# Side-chain swaps in a minibinder against a CoA-binding domain protein

The target was a CoA-binding domain protein from Synergistota. Its binding site combined helical segments with neighboring loops and offered a largely nonpolar surface bordered by charged residues. The binder was a helical miniprotein of 86 residues.

Target sequence: MNMEEIIESYVCRPCKVAVIGASQKQDRPVFGVMEYLKGQNFDLYPVNPSIAGEEVLGFLCYSSLSEVPENVDVVCLFVSPRHQEPILEEIRKLPYKPVVWMQPGAENDEAERKLTEEGYTVVKGACIMMTHQVYCAGD

Starting binder: MSRQERLEKIRKEFKKLLKDSGMSAAYRHMLAEYFPLLMEKTKSEEALEKAEKIAKEAIPKLKKGEPLSKSDWKRLIKVQNELAKQ

Computed backbone of the complex, before any changes:
């Protein structure tokens, strides 16, 4: 599947997205991205141990990716590379392979290389919200 | 050129660059071209002032293919979120 097909399938069509590094703080970039995706009818699964059991924009926040009770289509990383190893190990333990989306500031070239060799689809260097705004919805 | 025509041009160029140069290059181009259009729609003077400041710092780097710092990316995404709410 080429990158254009990935965008059309997983960004232009609402899907299930695990949001790694979710926050309740409205001034955080992740909050605005979640708010936008919610408004576009995405099903969001916030993941942040610090606020597990609470809600973000009406979605229950999980302590870890493994606690999410459904298969997700996309795992969207907002956490910096130095904090990614635990989530990368969780992704590898899943019985399925979601798209791994590394938001700007979360790009991890080594992880991308390894995950690609393991058969994962990895997107980096692009914001999922902006991609939807321009490529899918327009304005 | 109308706003809608400008958006269609950006999408067309994005698709071309996505095939020719990959996601990161396509996205950087799209962002540099789309951010001014987003600023044109805002009614918030505060949001516009923040947007103009980060745009002056970021857009030239995007056009040159220079990397943005993590701090600059966070600021850009935050401002973009504010503009999109307008």
């Amino acid at each position: 599947m080429n990158m254009e097909e990935i965008i059309e399938s997983y960004v232009c069509r609402p899907c299930k997205v695990a949001v790694i590094g979710a926050s309740q703080k409205q001034d955080r970039p992740v909050f605005g991205v979640m708010e936008y995706l919610k408004g576009q009818n995405f099903d969001l699964y916030p993941v942040n141990p610090s606020i597990a059991g609470e809600e973000v924009l009406g979605f229950l926040c999980y302590s870890s990716l493994s606690e999410v009770p459904e298969n997700v289509d996309v795992v969207c990383l907002f956490v910096s590379p130095r904090h990614q190893e635990p989530i990368l190990e969780e992704i590898r333990k899943l019985p399925y392979k979601p798209v791994v989306w590394m938001q700007p500031g979360a790009e991890n070239d080594e992880a991308e290389r390894k995950l690609t060799e393991e058969g994962y689809t990895v997107v980096k260097g692009a914001c999922i919200m902006m991609t939807h705004q321009v490529y899918c919805a327009g304005d | 050129m109308s706003r809608q025509e400008r958006l269609e041009k950006i999408r067309k160029e994005f698709k071309k660059l996505l095939k020719d140069s990959g996601m990161s290059a396509a996205y950087r181009h799209m962002l540099a071209e789309y951010f001014p259009l987003l600023m044109e729609k805002t009614k918030s003077e505060e949001a516009l002032e923040k947007a103009e400041k980060i745009a002056k710092e970021a857009i030239p780097k995007l056009k040159k293919g220079e990397p943005l710092s993590k701090s600059d990316w966070k600021r850009l995404i935050k401002v973009q979120n504010e503009l999109a709410k307008q």

All structures and effects on binding were computed by a model rather than measured. Each round compared a variant with the parent, the best design up to that point. Swapped residues always belonged to the binder.

## 1. Lys15

The first round put arginine in place of Lys15, which lay in helix 1 against the target's Tyr135. Predicted binding was weaker, and the starting design remained the parent. The variant could not be placed reliably on the target. The charge was unchanged, so arginine's broader end group may have fitted less well.

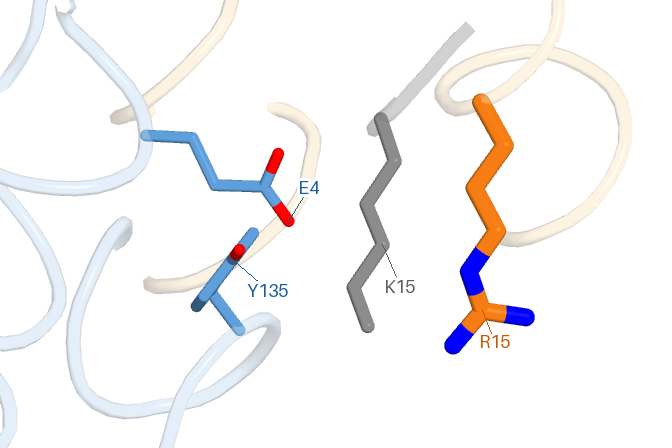
Arginine in place of Lys15, overlaid on the parent's pose near target Glu4 and Tyr135, with the old side chain gray, the new one orange and target residues blue. In every panel, a dashed line is a polar contact in that particular model; the text counts only contacts that most of the models share.

## 2. Leu7, Lys15 and Leu31

This variant had glutamate in place of Leu7, proline in place of Lys15 and isoleucine in place of Leu31. The old residues touched the target's Asp139, Tyr135 and Met130, respectively. The variant ranked lower, and its binding geometry was uncertain. Proline may have disrupted helix 1, or glutamate may have repelled Asp139, but the effects could not be separated.

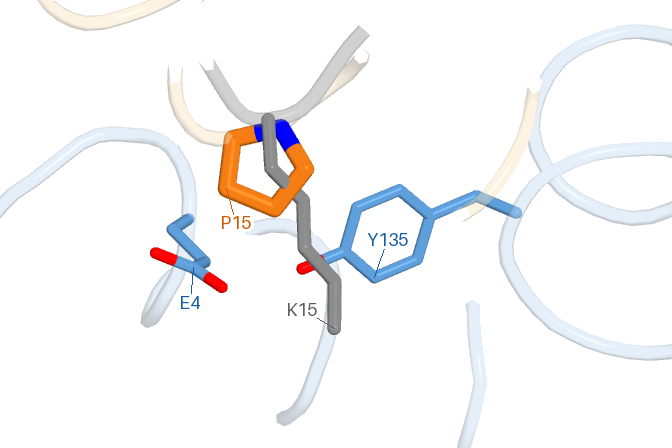
Proline in place of Lys15, overlaid on the parent's pose near target Glu4 and Tyr135.

## 3. Leu7

Valine was tried in place of Leu7, the helix 1 residue resting on the target's Asp139. The swap was predicted to weaken binding and gave no dependable model of the complex. Valine is shorter and branches next to the backbone, which suits a helix less well, and either feature could have contributed.

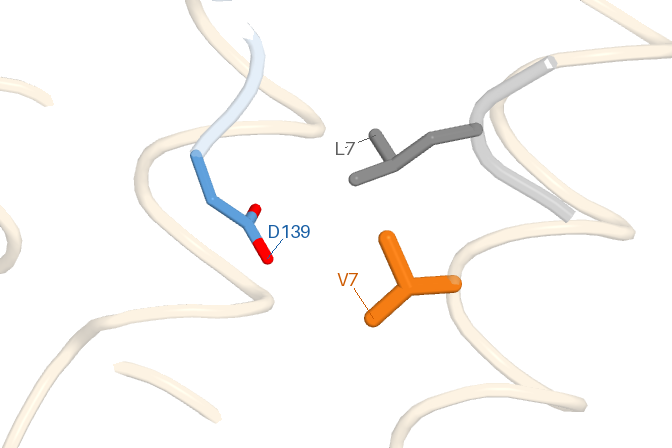
Valine in place of Leu7, overlaid on the parent's pose beside target Asp139.

## 4. Leu18, Ile77 and Asn81

The swaps were phenylalanine in place of Leu18, methionine in place of Ile77 and aspartate in place of Asn81. Leu18 touched the target's Met3 and Glu4, and Ile77 its Pro29 and Pro104. Asn81 lay against target Gly32 and Met129 and hydrogen-bonded to the backbone of Pro29.

The combination came out behind in the prediction, with no clear placement. Aspartate cannot donate a hydrogen bond to a backbone carbonyl as asparagine can, although the other swaps may equally have been responsible.

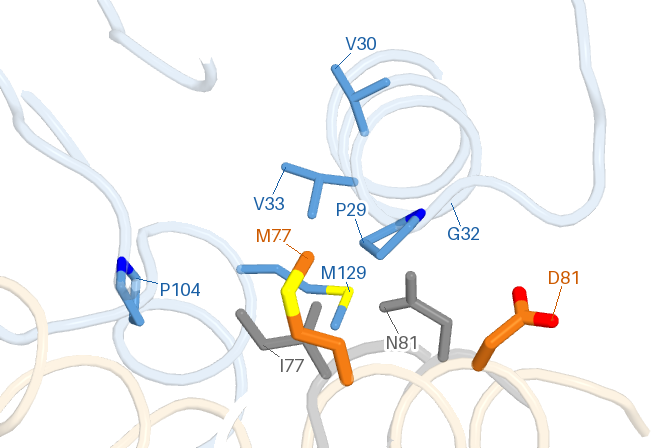
Aspartate in place of Asn81 and methionine in place of Ile77, overlaid on the parent's pose near target Pro29, Gly32, Pro104 and Met129.

## 5. Tyr34

Phenylalanine went in place of Tyr34, whose ring in helix 2 covered the target's Met130 and Val134. The change was predicted to destabilize the complex, and the binder's position became uncertain. Only a hydroxyl had been removed, suggesting that this group mattered, though the parent's contacts did not show why.

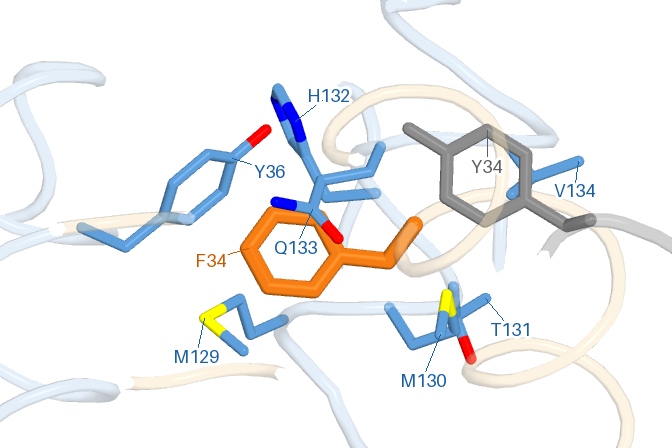
Phenylalanine in place of Tyr34, overlaid on the parent's pose near target Met130, Gln133 and Val134.

## 6. Leu7

This round put isoleucine in place of Leu7, next to the target's Asp139. The variant ranked lower, and its contacts could not be assigned reliably. Isoleucine matches leucine in size but shares valine's branching, so shape or helix preference seemed a likelier explanation than bulk.

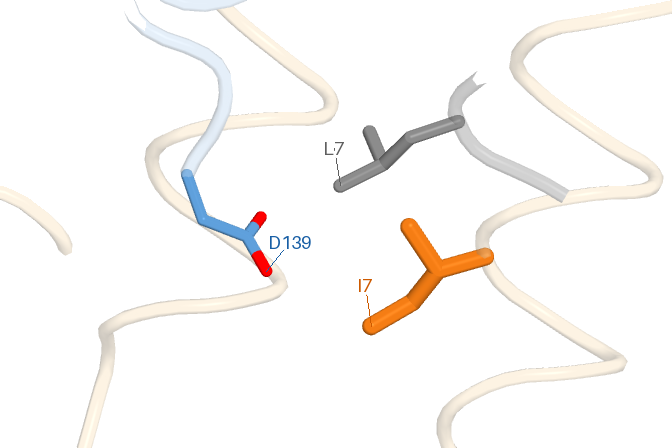
Isoleucine in place of Leu7, overlaid on the parent's pose beside target Asp139.

## 7. Lys70

Phenylalanine was introduced in place of Lys70, which sat in helix 4 close to the target's similarly charged Arg82. Predicted binding was stronger, and this variant became the parent.

The ring settled against target Gly105, while binder Arg11 gained a hydrogen bond to the backbone of target Ala137. The swap probably helped by removing a repulsion and covering a loop where glycine left the backbone accessible.

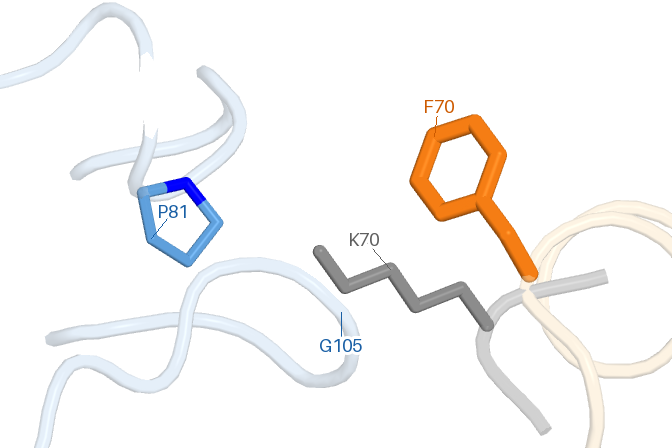
Phenylalanine in place of Lys70, with target Pro81 and Gly105.

## 8. Leu18

The next variant carried tyrosine in place of Leu18, which contacted the target's Met3 from helix 1. It came out far behind in the prediction. No trustworthy bound arrangement emerged, but the larger, rigid ring may have lacked room in this parent.

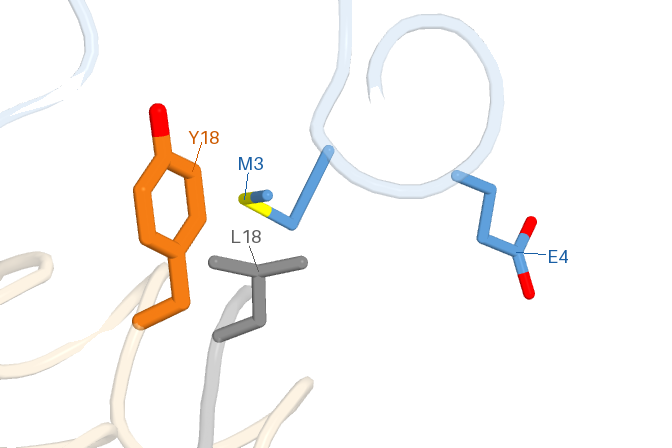
Tyrosine in place of Leu18, with target Met3 and Glu4.

## 9. Leu18, Met23 and Gln80

This round combined tyrosine in place of Leu18, alanine in place of Met23 and methionine in place of Gln80. Leu18 touched the target's Met3, and Met23 reached from helix 2 to its Met3, Ile7, Trp101, Val123 and Ala126. Gln80, in helix 4, lay on target Met129 and Met130. Predicted binding was much stronger, and all three swaps were carried forward.

Tyr18 kept the Met3 contact, Ala23 made no consistent contact, and Met80 added target Cys127 to the methionines. In helix 1, Phe14 and Lys15 now met target Met3, and Arg11 replaced Lys15 against Tyr135 while losing its bond to Ala137.

Tyrosine alone had ranked far lower, so its companions evidently mattered. Shortening Met23 may have made room for the ring, and Met80 plausibly suited the nonpolar, sulfur-rich patch, but neither swap was tested alone.

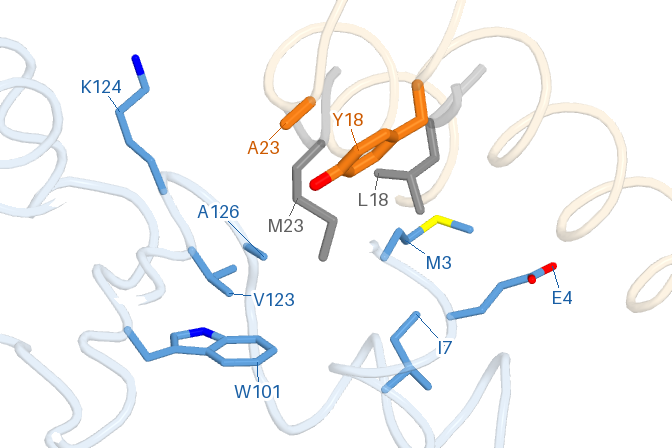
Alanine in place of Met23 and tyrosine in place of Leu18, with target Met3, Ile7, Trp101, Val123 and Ala126.

## 10. Trp73, Asn81 and Ala84

Helix 4 received asparagine in place of Trp73, isoleucine in place of Asn81 and asparagine in place of Ala84. Trp73 covered the target's Pro104 and Gly105, and Ala84 only grazed its Gln133. Asn81 touched target Gly32 and Met129 and bonded to the Pro29 backbone. Together the swaps were predicted to weaken binding greatly.

Asn73 retained only Pro104, Ile81 kept its packing without the hydrogen bond, and binder Met80 left target Cys127. Asn84 formed a hydrogen bond to Gln133, which apparently could not offset the combined losses.

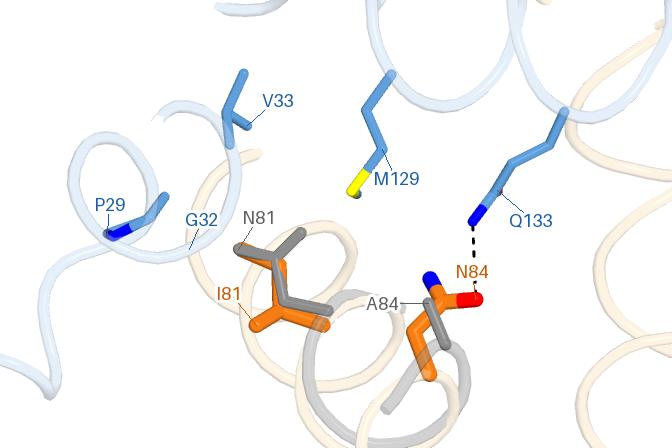
Isoleucine in place of Asn81 and asparagine in place of Ala84, with target Pro29, Gly32, Met129 and Gln133.

## 11. Ala58

Phenylalanine was tested in place of Ala58, a helix 3 residue with no persistent target contact. The variant ranked higher and became the parent.

Phe58 also stayed clear of the target. Elsewhere, binder Lys74 approached the like-charged target Arg28, and binder Met30 lost contact with target Thr131. These shifts did not explain the gain, which may have come from packing within the binder.

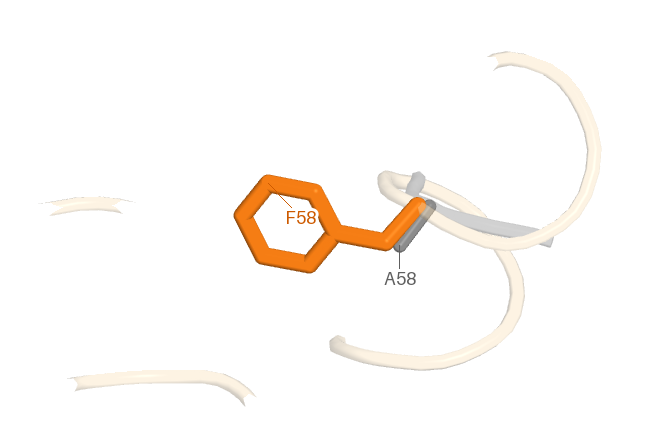
Phenylalanine in place of Ala58, with no target residue near enough to be drawn.

## 12. Phe70

This round put glutamine in place of Phe70, which rested on the target's Ser80 and Gly105. Predicted binding was much weaker.

Gln70 touched the same residues, while binder Met80 lost target Cys127 and binder Lys74 moved away from target Arg28. Because neutral glutamine also trailed phenylalanine, the benefit in round 7 probably involved the broad nonpolar ring as well as the removal of charge.

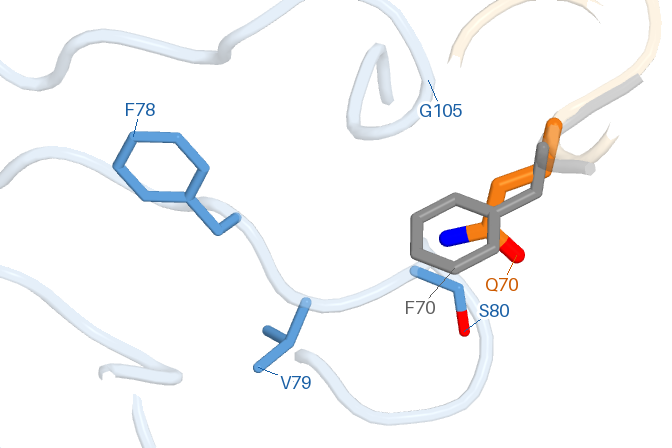
Glutamine in place of Phe70, with target Phe78, Val79, Ser80 and Gly105.

## 13. Tyr34, Met80 and Asn81

The variant carried arginine in place of Tyr34, glutamate in place of Met80 and tyrosine in place of Asn81. On the target, Tyr34 touched Met130, Gln133 and Val134, and Met80 touched Cys127, Met129 and Met130. Asn81 held its Pro29 backbone bond beside Gly32 and Met129.

This design ranked far lower, and its placement was unresolved. Charges on the nonpolar patch or a bulky ring against Gly32 could each have been costly.

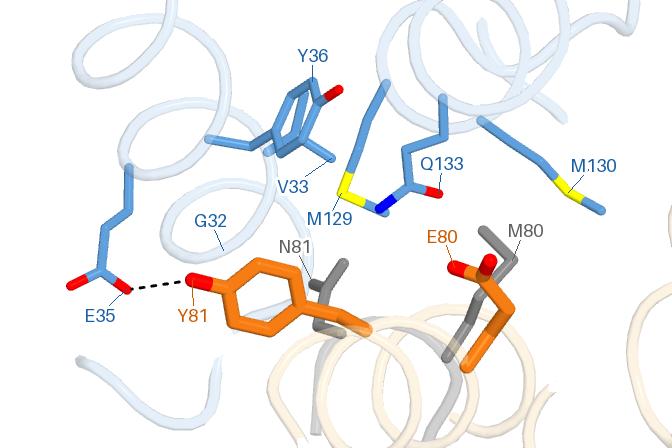
Tyrosine in place of Asn81 and glutamate in place of Met80, with target Gly32, Met129, Met130 and Gln133.

## 14. Tyr34

Alanine was put in place of Tyr34, which spanned the target's Met130, Gln133 and Val134. The swap was predicted to destabilize the complex severely.

Ala34 reached only Met130. Binder Met30 shifted from target Met130 to Thr131, while binder Leu38 and Ala84 picked up target Met130 and Met129, respectively. These adjustments apparently could not replace the ring. Taken with round 5, the result suggested that both ring and hydroxyl contributed.

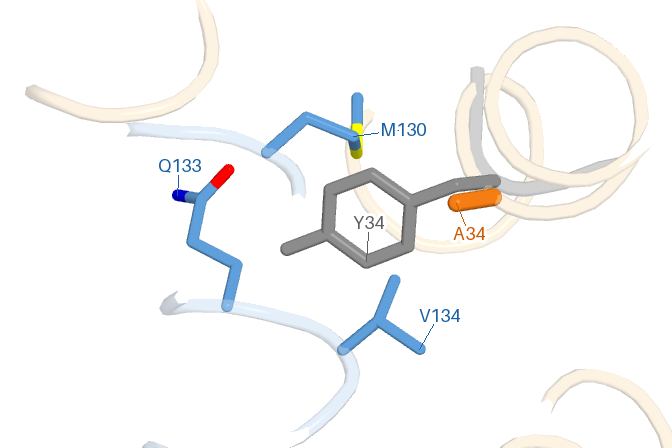
Alanine in place of Tyr34, with target Met130, Gln133 and Val134.

## 15. Ile77

Leucine went in place of Ile77, which in this parent touched only the target's Pro29. The variant came out ahead in the prediction and became the parent.

Leu77 reached both Pro29 and Pro104, although binder Met80 lost target Met129. Leucine branches farther from the backbone, which may have helped it bridge the prolines while also suiting helix 4.

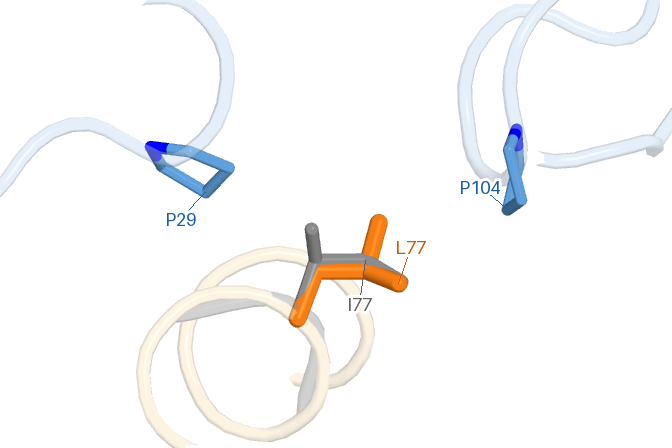
Leucine in place of Ile77, with target Pro29 and Pro104.

## 16. Met80

This round put glycine in place of Met80, which lay against the target's Cys127 and Met130. Predicted binding was far weaker, so the parent was retained.

Gly80 had no lasting target contact. Binder Tyr34 lost a hydrogen bond to target Gln133, while binder Met30 regained target Thr131. Removing the side chain probably left a gap at the interface, and glycine may also have loosened the helix.

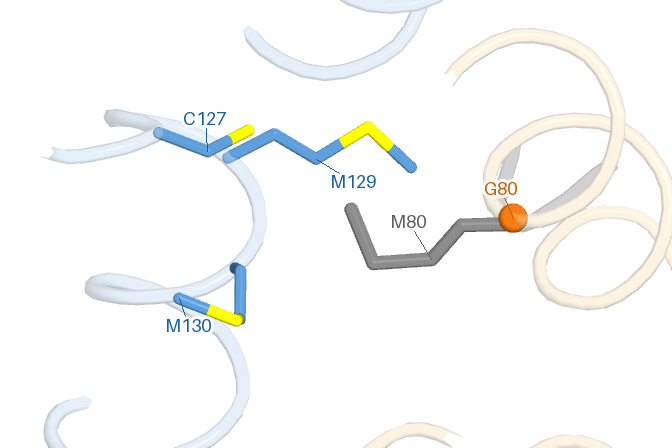
Glycine in place of Met80, with target Cys127, Met129 and Met130.

## The resulting design

The best design came from round 15. It differed from the start at Tyr18, Ala23, Phe58, Phe70, Leu77 and Met80. Its predicted binding was much stronger than the starting design's, and its interface was modelled with confidence.

Final binder: MSRQERLEKIRKEFKKLYKDSGASAAYRHMLAEYFPLLMEKTKSEEALEKAEKIAKEFIPKLKKGEPLSFSDWKRLLKVMNELAKQ

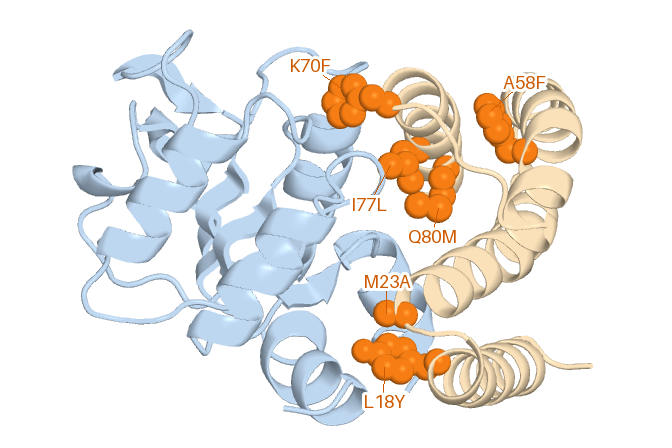
The final complex, with the target pale blue, the binder pale orange and side chains that differ from the start as orange spheres.

## What the target favored

The predictions favored nonpolar cover over the target's Met130 and its neighbors, supplied by binder Met30, Leu31, Tyr34 and Met80. Position 34 did best as tyrosine, which also hydrogen-bonded to target Gln133, and position 80 as a long nonpolar side chain. Along the target's Pro29, Pro104 and Gly105, the preferred set was an aromatic ring at binder position 70, leucine at 77 and the retained Trp73.

Binder Phe14 and Tyr18 covered target Met3, but the tyrosine was favored only alongside Ala23 and Met80. Polar contacts completed the modelled interface: binder Arg11 and Asn81 bonded to the backbone of target Val134 and Pro29, and binder Lys15 and Lys85 formed salt bridges with target Glu4 and Glu35. Away from the interface, phenylalanine was preferred to alanine at binder position 58.

The predictions disfavored lysine or glutamine at binder position 70, loss of bulk at 34 or 80, valine or isoleucine at 7, and arginine at 15. Every variant that replaced Asn81 or put charge on the Met130 patch also ranked lower, though each carried other swaps as well.